# Reworking a minibinder against a bacterial chemotaxis protein

The target, a bacterial chemotaxis protein or one domain of it: MVTEHRNELNERIDKIEAAYEYMLAYAAQGIESSVGTTQGQEVTAFLHDIETALDGLAGVVTAVAEAKNAEVVDTYRSFIDALETDALKTLGAVRLVLAQGSISSLLIDNLNASIHLRALLTDLFVFDEALK

The starting minibinder: MSEESLEDAAYYRAKFEEALEEAESVYEDLEEENADPEILNAIKELIDDLKDEIENLDPSASKRQLRMILFQFGSALAEIRQLARAAAAAQ

Folding the sequences together gives this model.
């Protein structure tokens, strides 16, 4: 149970971070249209990876916190609620980008600059370090 | 330090230097075009922050810590690109 939830959290974090790393590279390439390109196929796949990793993420985070120390979960509740908000806003932005017919480097650059994506990555880093 | 840790550090340092090179190139181009001094100063402050991050890089940083630093570089570079577009629009 503890190892299972921790492993799932680690896998989701890695998916989000790997996708963001690729998106930074994509933003630098000056691509005007993703249609029919290998890069467009790759960025779309990474955006779907983020979608998958964000689905139910707050529940996984809660389960890890509960397994570590159920008595202090209420202490962490405000942080976990903030993480959930950041994840939901990030998911909304990702879905907006995925709904476009073409994904330019400029569109990804703007997504990468999103405060919610940056906040989510920081939330996950802080949580993972705190509950080691 | 493990061999994996040394390879990660080299990979990410190369990425940091690539981002810094782009940022400096953007600044130099805008300076040659006599862009708005306030925009130039904002970009220079971001570049100085990136240089400080490279100079203070912990040689024992984990892959995850190196990724977080890369994300800081990415955000700074995105902001620099936005400032450059603002400078161009003002012309």
């Amino acid at each position: 149970m503890v190892t299972e939830h921790r492993n799932e959290l680690n896998e989701r974090i890695d998916k989000i971070e790997a996708a963001y790393e690729y998106m930074l590279a994509y933003a630098a390439q000056g691509i005007e249209s993703s249609v029919g390109t290998t890069q467009g196929q790759e960025v779309t796949a990474f955006l779907h990876d983020i979608e998958t990793a964000l689905d139910g993420l707050a529940g996984v985070v809660t389960a890890v916190a509960e397994a570590k120390n159920a008595e202090v979960v209420d202490t962490y509740r405000s942080f976990i609620d903030a993480l959930e908000t950041d994840a939901l806003k990030t998911l909304g932005a990702v879905r907006l980008v995925l709904a476009q017919g073409s994904i330019s480097s400029l569109l990804i650059d703007n997504l990468n600059a999103s405060i919610h994506l940056r906040a989510l990555l920081t939330d996950l880093f802080v949580f993972d370090e705190a509950l080691k | 330090m493990s061999e994996e840790s040394l390879e990660d550090a080299a990979y990410y340092r190369a990425k940091f230097e690539e981002a810094l090179e782009e940022a400096e190139s953007v600044y130099e181009d805008l300076e040659e075009e006599n862009a708005d001094p306030e925009i130039l100063n904002a970009i220079k402050e971001l570049i100085d922050d990136l240089k400080d991050e490279i100079e203070n890089l912990d040689p024992s940083a984990s892959k995850r810590q190196l990724r977080m630093i890369l994300f800081q570089f990415g955000s700074a570079l995105a902001e620099i690109r936005q400032l450059a577009r603002a400078a161009a629009a003002a012309q």

All structures and binding changes described here were predicted by computer, not measured in the lab.

## Round 1: Q65R and R67K

Both replacements fell in the binder's third helix. Gln65 had no steady contact, while Arg67 formed salt bridges with the target's Asp14, Glu17 and Glu21.

In the model, the pair appeared detrimental to binding, and the starting design remained the incumbent, the best so far. The variant could not be placed confidently on the target. Lysine keeps arginine's charge but has fewer hydrogen-bond donors, which may have mattered in this setting.

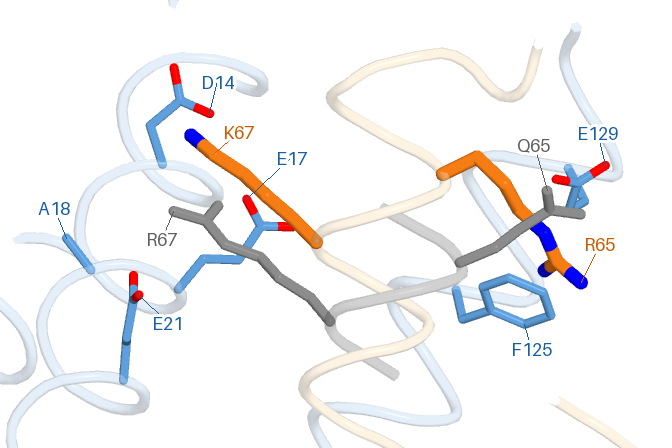
R67K and Q65R near the target's Asp14, Glu17 and Glu21, with old side chains in gray, new ones in orange and target residues in blue. In every panel, a dashed line is a polar contact in that particular model; some don't hold up in repeat predictions, and the text doesn't count them.

## Round 2: Y11K and A88I

Tyr11, in the binder's first helix, only grazed the target's Glu21. Ala88, in the third, made no lasting contact.

These replacements left the predicted hold on the target about as it was, and neither was kept. Lys11 also just brushed Glu21, forming no salt bridge, and Ile88 found no partner. Both sites seemed peripheral.

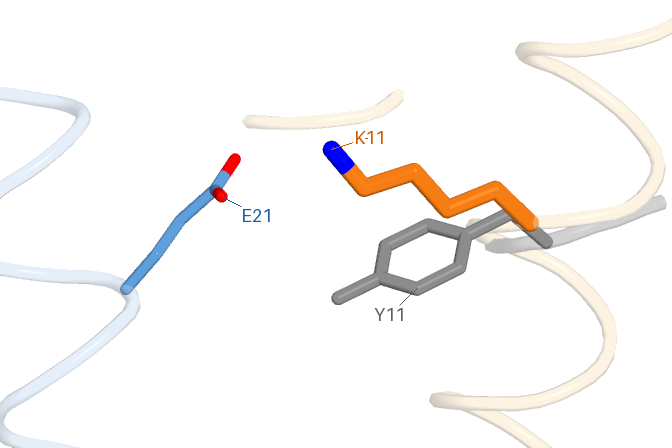
Y11K beside the target's Glu21.

## Round 3: R64A and R67E

The binder's Arg64 formed salt bridges with the target's Glu17 and Asp128 and lay against Phe125. Arg67 engaged the neighboring acidic cluster.

The model gave reason to expect much weaker binding, so the incumbent stayed. No reliable pose emerged. Removing one positive charge and reversing another probably set the binder against this acidic surface.

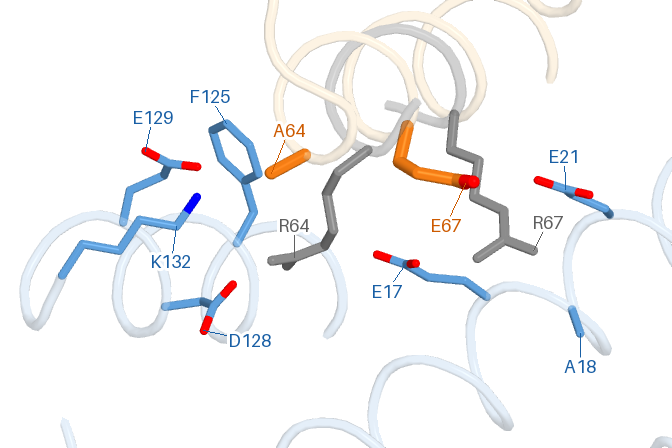
R67E and R64A near the target's Glu17, Glu21, Phe125 and Asp128.

## Round 4: Y11W and R67G

This round changed the binder's Tyr11, at the fringe of the target's Glu21, and Arg67, which bridged Asp14, Glu17 and Glu21.

As far as predicted binding went, the pair was strongly detrimental and was dropped. The binder's position became uncertain. Glycine cannot form side-chain salt bridges and tends to loosen helices, making it the likelier cause, though tryptophan may have contributed.

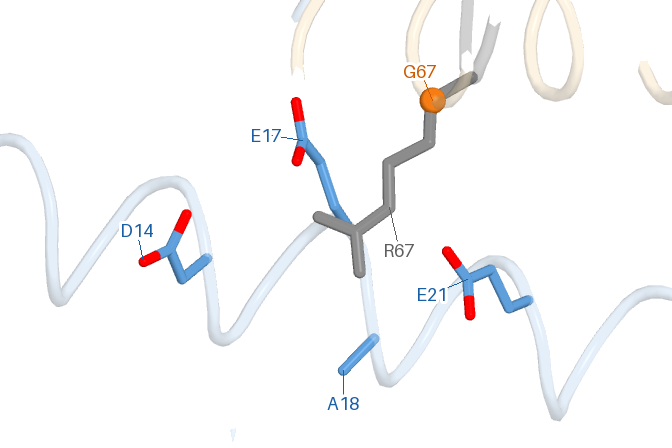
R67G facing the target's Asp14, Glu17 and Glu21.

## Round 5: F71E and Q72P

Phe71, in the binder's third helix, nestled among the target's Glu17, Tyr20, Glu21, Leu24 and Leu121. Gln72 had no regular partner.

With these replacements, recognition of the target was predicted to deteriorate sharply, and the incumbent stood. The model settled on no trustworthy arrangement. Either change could explain that: glutamate brought negative charge to a greasy site bordered by acids, and proline disrupts helices.

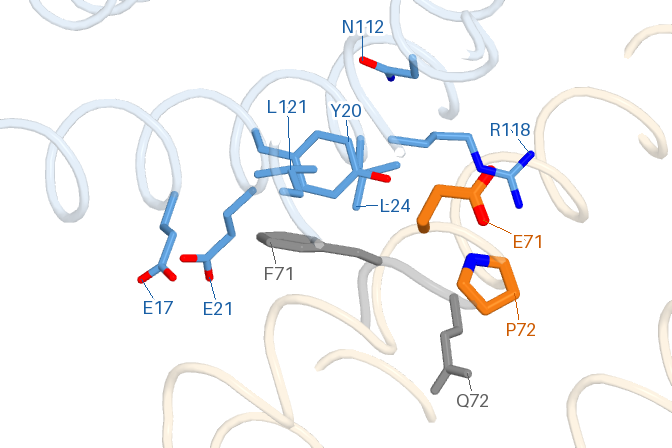
F71E and Q72P near the target's Tyr20, Leu24 and Leu121.

## Round 6: F71G and A78L

The binder's Phe71 rested on the patch around the target's Tyr20 and Leu121, while Ala78 lightly touched Asp109 and Ala113.

The pair appeared highly detrimental to modelled binding and was discarded. No dependable pose was found. Glycine presumably left the patch uncovered, and leucine may have crowded a spot suited to alanine.

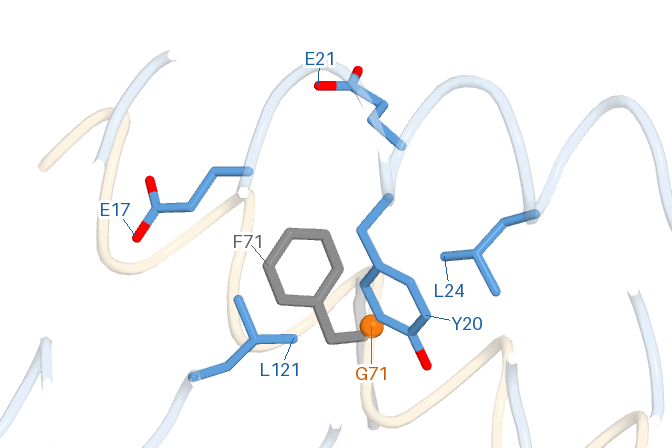
F71G, laid onto the earlier design's pose, by the target's Tyr20, Leu24 and Leu121.

## Round 7: F71Y and R81N

Along with the ring at binder position 71, this round altered Arg81, which made a salt bridge to the target's Asp109.

The predicted hold became far looser, leaving the incumbent in place. The complex could not be modelled with confidence. Tyrosine's hydroxyl may have been awkward to bury, and asparagine lacks arginine's charge and reach, but their effects could not be separated.

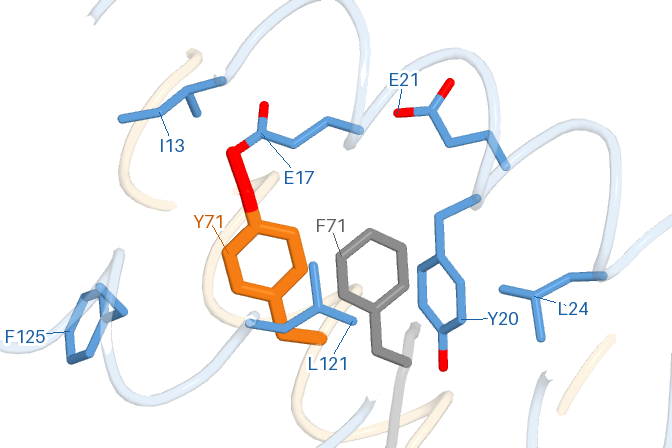
F71Y among the target's Glu17, Tyr20, Glu21, Leu24 and Leu121.

## Round 8: R64W and S75Y

The binder's Arg64 paired with the target's Glu17 and Asp128, and Ser75 hydrogen-bonded to Arg118.

There was reason to expect binding neither stronger nor weaker, and the variant was not adopted. Trp64 lay against the target's Ile13, Leu124, Phe125 and Asp128, and Tyr75 against Ala113 and Arg118. The binder's Tyr12 shifted from the target's Glu21 to Glu17, while Arg67 lost its bridge to Glu21. New packing plausibly offset the lost polar contacts.

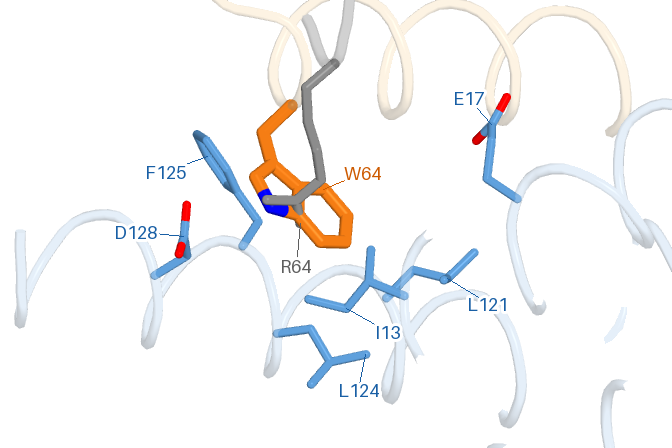
R64W near the target's Ile13, Leu124, Phe125 and Asp128.

## Round 9: M68F and Q72W

Met68, in the binder's third helix, leaned on the target's Glu17 and Phe125. Gln72 was unengaged.

For predicted binding, the pair was roughly neutral and was set aside. Phe68 met the target's Thr122 and Phe125, while Trp72 made no steady contact. Nearby, the binder's Arg64 gained a bridge to Asp14 and Phe71 slipped off Glu21. The extra bulk apparently rearranged contacts without net benefit.

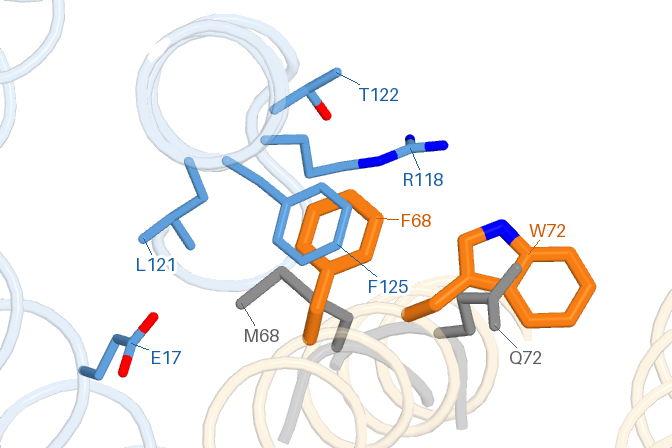
M68F and Q72W near the target's Thr122 and Phe125.

## Round 10: E17K and S75G

The binder's own Glu17, in its first helix, had no stable contact with the target. Ser75 hydrogen-bonded to the target's Arg118.

Once both were replaced, recognition was predicted to improve, and this variant became the incumbent. Gly75 bonded to Arg118 through its backbone. The binder's Met68 gained the target's Leu121, and Ala78 settled against Asp109 and Asn112, although Tyr12 let go of Glu21.

Glycine may have let the helix sit closer. Lys17 found no partner but could have helped by making the binder less negative toward an acidic target. Neither was tested alone.

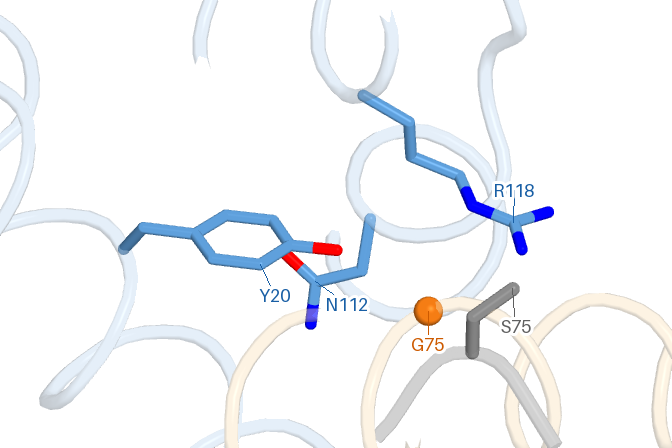
S75G near the target's Tyr20, Asn112 and Arg118.

## Round 11: R64G and F71N

In the new incumbent, Arg64 still bridged the target's Glu17 and Asp128, and Phe71 contacted Glu17, Tyr20, Glu21 and Leu121.

The replacements appeared detrimental to computed binding and were not kept. Gly64 scarcely reached the target's Phe125. Asn71 retained Leu121 and made a backbone hydrogen bond to Arg118, but the binder's Arg67 lost its salt bridges. New bonds from Tyr11 and Tyr12 to the target's Glu21 seemingly could not compensate for losing two large side chains.

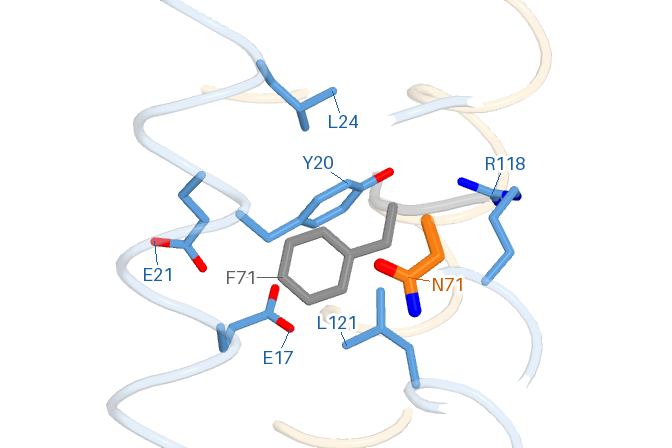
F71N near the target's Tyr20, Arg118 and Leu121.

## Round 12: Q65R and R67K

The first round's pair returned, now on a binder carrying Lys17 and Gly75. Here Gln65 grazed the target's Phe125, and Arg67 bridged Glu17 and Glu21.

The predicted hold on the target grew tighter, making this the incumbent. Lys67 kept only the bridge to Glu17, Arg65 had no steady contact, and the binder's Ala78 lost touch with Asp109. Those contacts did not explain the gain. The reversal from round 1 suggested that the pair's effect depended on the surrounding sequence.

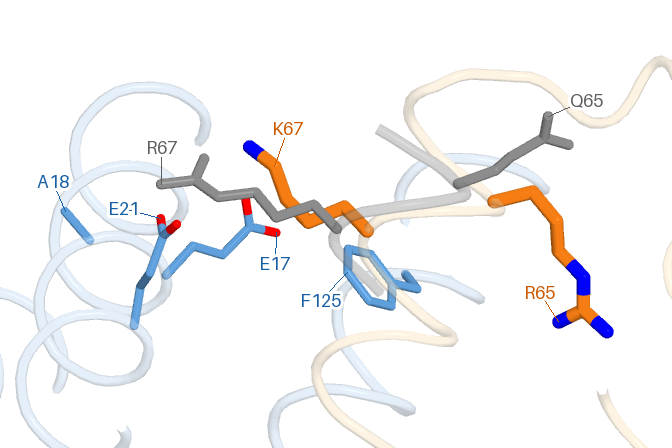
R67K and Q65R near the target's Glu17, Glu21 and Phe125.

## Round 13: S5Q and E31K

Ser5 and Glu31 both sat in the binder's first helix, without consistent target contacts.

The model gave reason to expect essentially unchanged binding, and the incumbent remained. Neither new residue engaged the target. Evidently, making the binder more positive was no guarantee of a gain.

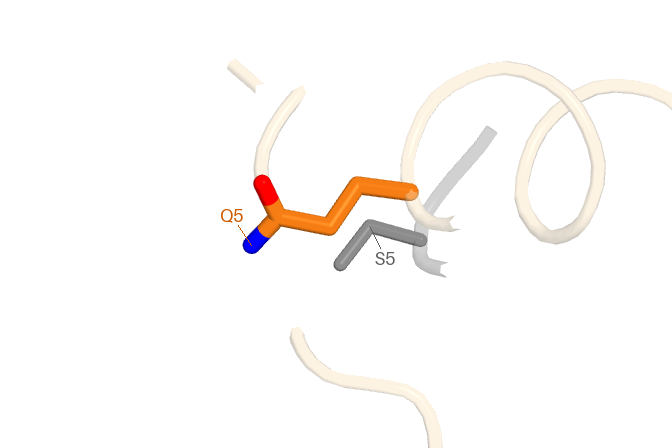
S5Q, with no target residue close enough to be drawn.

## Round 14: R64K and R81K

The binder's Arg64 bridged the target's Glu17 and Asp128, and Arg81 bridged Asp109.

As far as modelled binding was concerned, the lysines were severely detrimental, and both arginines stayed. Lys64 held Asp128 and Phe125 but lost Glu17, while Lys81 still paired with Asp109. That modest change hardly accounted for so large a drop. Arginine's broad, flat tip may have offered packing and hydrogen bonding that charge alone could not.

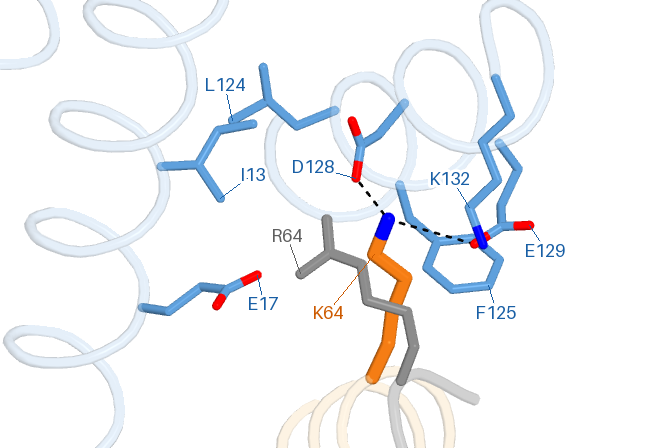
R64K near the target's Glu17, Phe125 and Asp128.

## Round 15: Y11N and F71M

By now the binder's Tyr11 had no steady contact, while Phe71 still lay against the target's Glu17, Tyr20, Glu21 and Leu121.

With these changes, recognition was expected to deteriorate greatly, so they were dropped. Asn11 stayed unengaged. Met71 kept Tyr20 and Leu121 but lost both glutamates, and the binder's Arg64 picked up Asp14. A flexible chain probably filled the site less well than a flat ring.

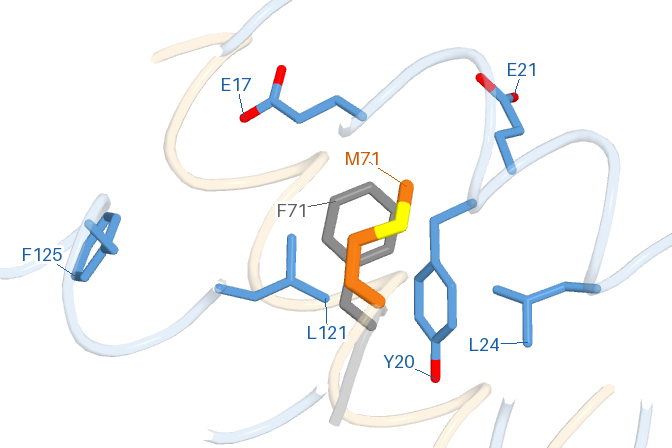
F71M among the target's Glu17, Tyr20, Glu21 and Leu121.

## Round 16: Y11N and F71I

The binder's unengaged Tyr11 again became asparagine, and Phe71, on the target's Tyr20 and Leu121 patch, became isoleucine.

This pair appeared very detrimental to predicted binding, and the incumbent held. Ile71 touched the target's Tyr20, Arg118, Leu121 and Phe125, with a backbone hydrogen bond to Tyr20, but left Glu17 and Glu21. The binder's Glu79 also lost its salt bridge to Arg118. Shape seemed to matter beyond greasiness, although Y11N could have contributed in both rounds.

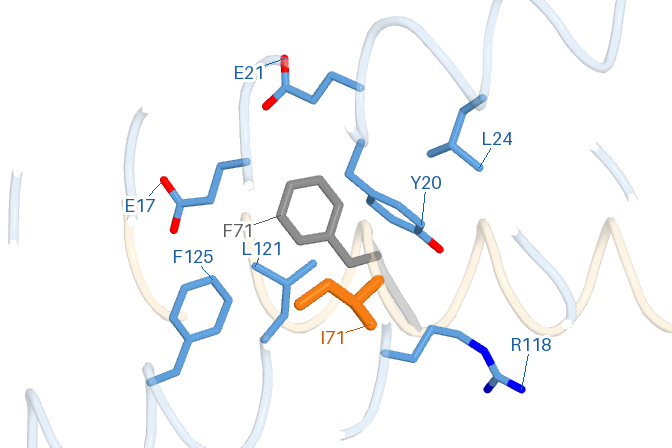
F71I near the target's Tyr20, Arg118, Leu121 and Phe125.

## Round 17: A9Y and L70Y

Ala9, in the binder's first helix, had no steady contact. Nor did Leu70, in the third, although it had rested on the target's Glu21 in the starting design.

The tyrosines tightened the predicted hold and were carried into a new incumbent. Tyr70 brushed the target's Glu21 and Leu24, while Tyr9 stayed unengaged. A ring may have helped cover the interface's edge, but such light contacts were a thin explanation.

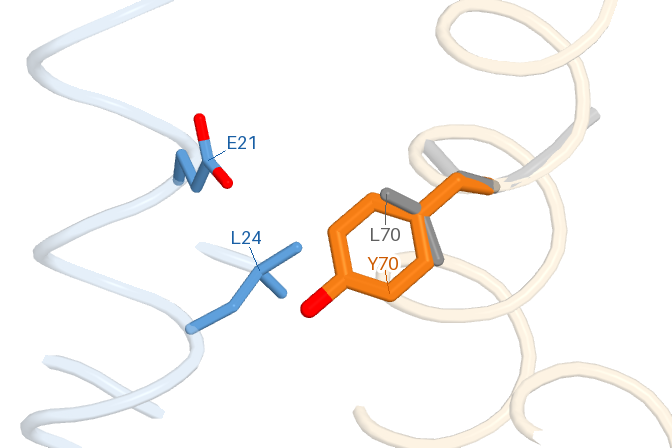
L70Y beside the target's Glu21 and Leu24.

## Round 18: A14K and S25A

Ala14 and Ser25, in the binder's first helix, had no lasting partners on the target.

There was reason to expect about the same binding, and neither replacement was kept. Lys14 and Ala25 also made no steady contact, which likely explained the indifference.

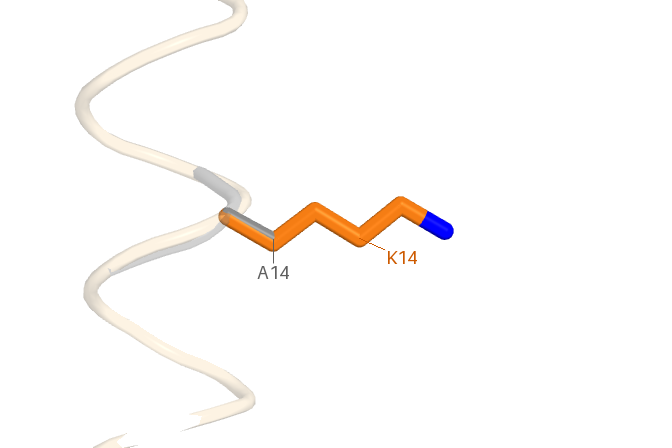
A14K, with no target residue near enough to be shown.

## The best design

The round 17 design finished on top, carrying A9Y, E17K, Q65R, R67K, L70Y and S75G. Its predicted binding was far better than the starting design's, and its interface was modelled confidently.

Its sequence: MSEESLEDYAYYRAKFKEALEEAESVYEDLEEENADPEILNAIKELIDDLKDEIENLDPSASKRRLKMIYFQFGGALAEIRQLARAAAAAQ

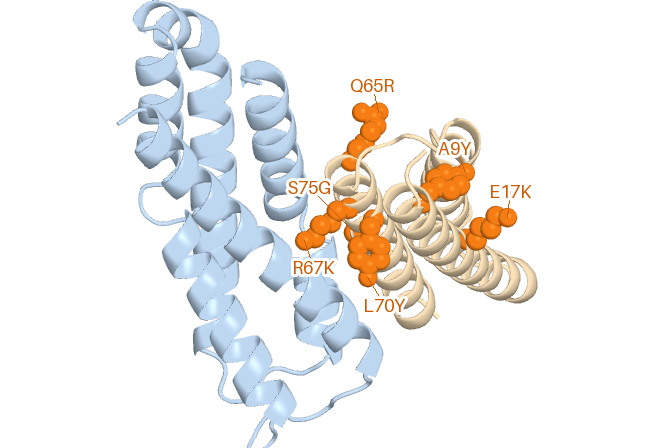
The final complex, with the target in pale blue, the binder in pale orange and side chains that differ from the start as orange spheres.

## What this target wants

The predictions favored an interface carried by the binder's third helix. At its center, Phe71 covered the target's Glu17, Tyr20, Glu21 and Leu121, and hydrophobic Met68 lay on Leu121, Thr122 and Phe125. Every variant lacking Phe71 fared worse, though each carried a second replacement.

Charged and polar side chains flanked that center. The binder's Arg64 paired with the target's Glu17 and Asp128, Glu79 with Arg118, and Arg81 and Arg85 with Asp109. Gln82 and Arg85 hydrogen-bonded to the target's Asn110, Arg85 also rested on Leu106, and small Ala78 fitted against Asn112 and Ala113.

The predictions also favored a positive residue at binder position 67, with the choice of lysine or arginine depending on context. Gly75 and Tyr70 each came in a successful pair, so their individual worth remained uncertain. Aromatics at 64 and 68 were tolerated in their pairs without gain.

The modelled outcomes argued against replacing Phe71, putting glutamate or glycine at 67, shrinking Arg64 to alanine or glycine, or exchanging Arg64 and Arg81 together for lysines.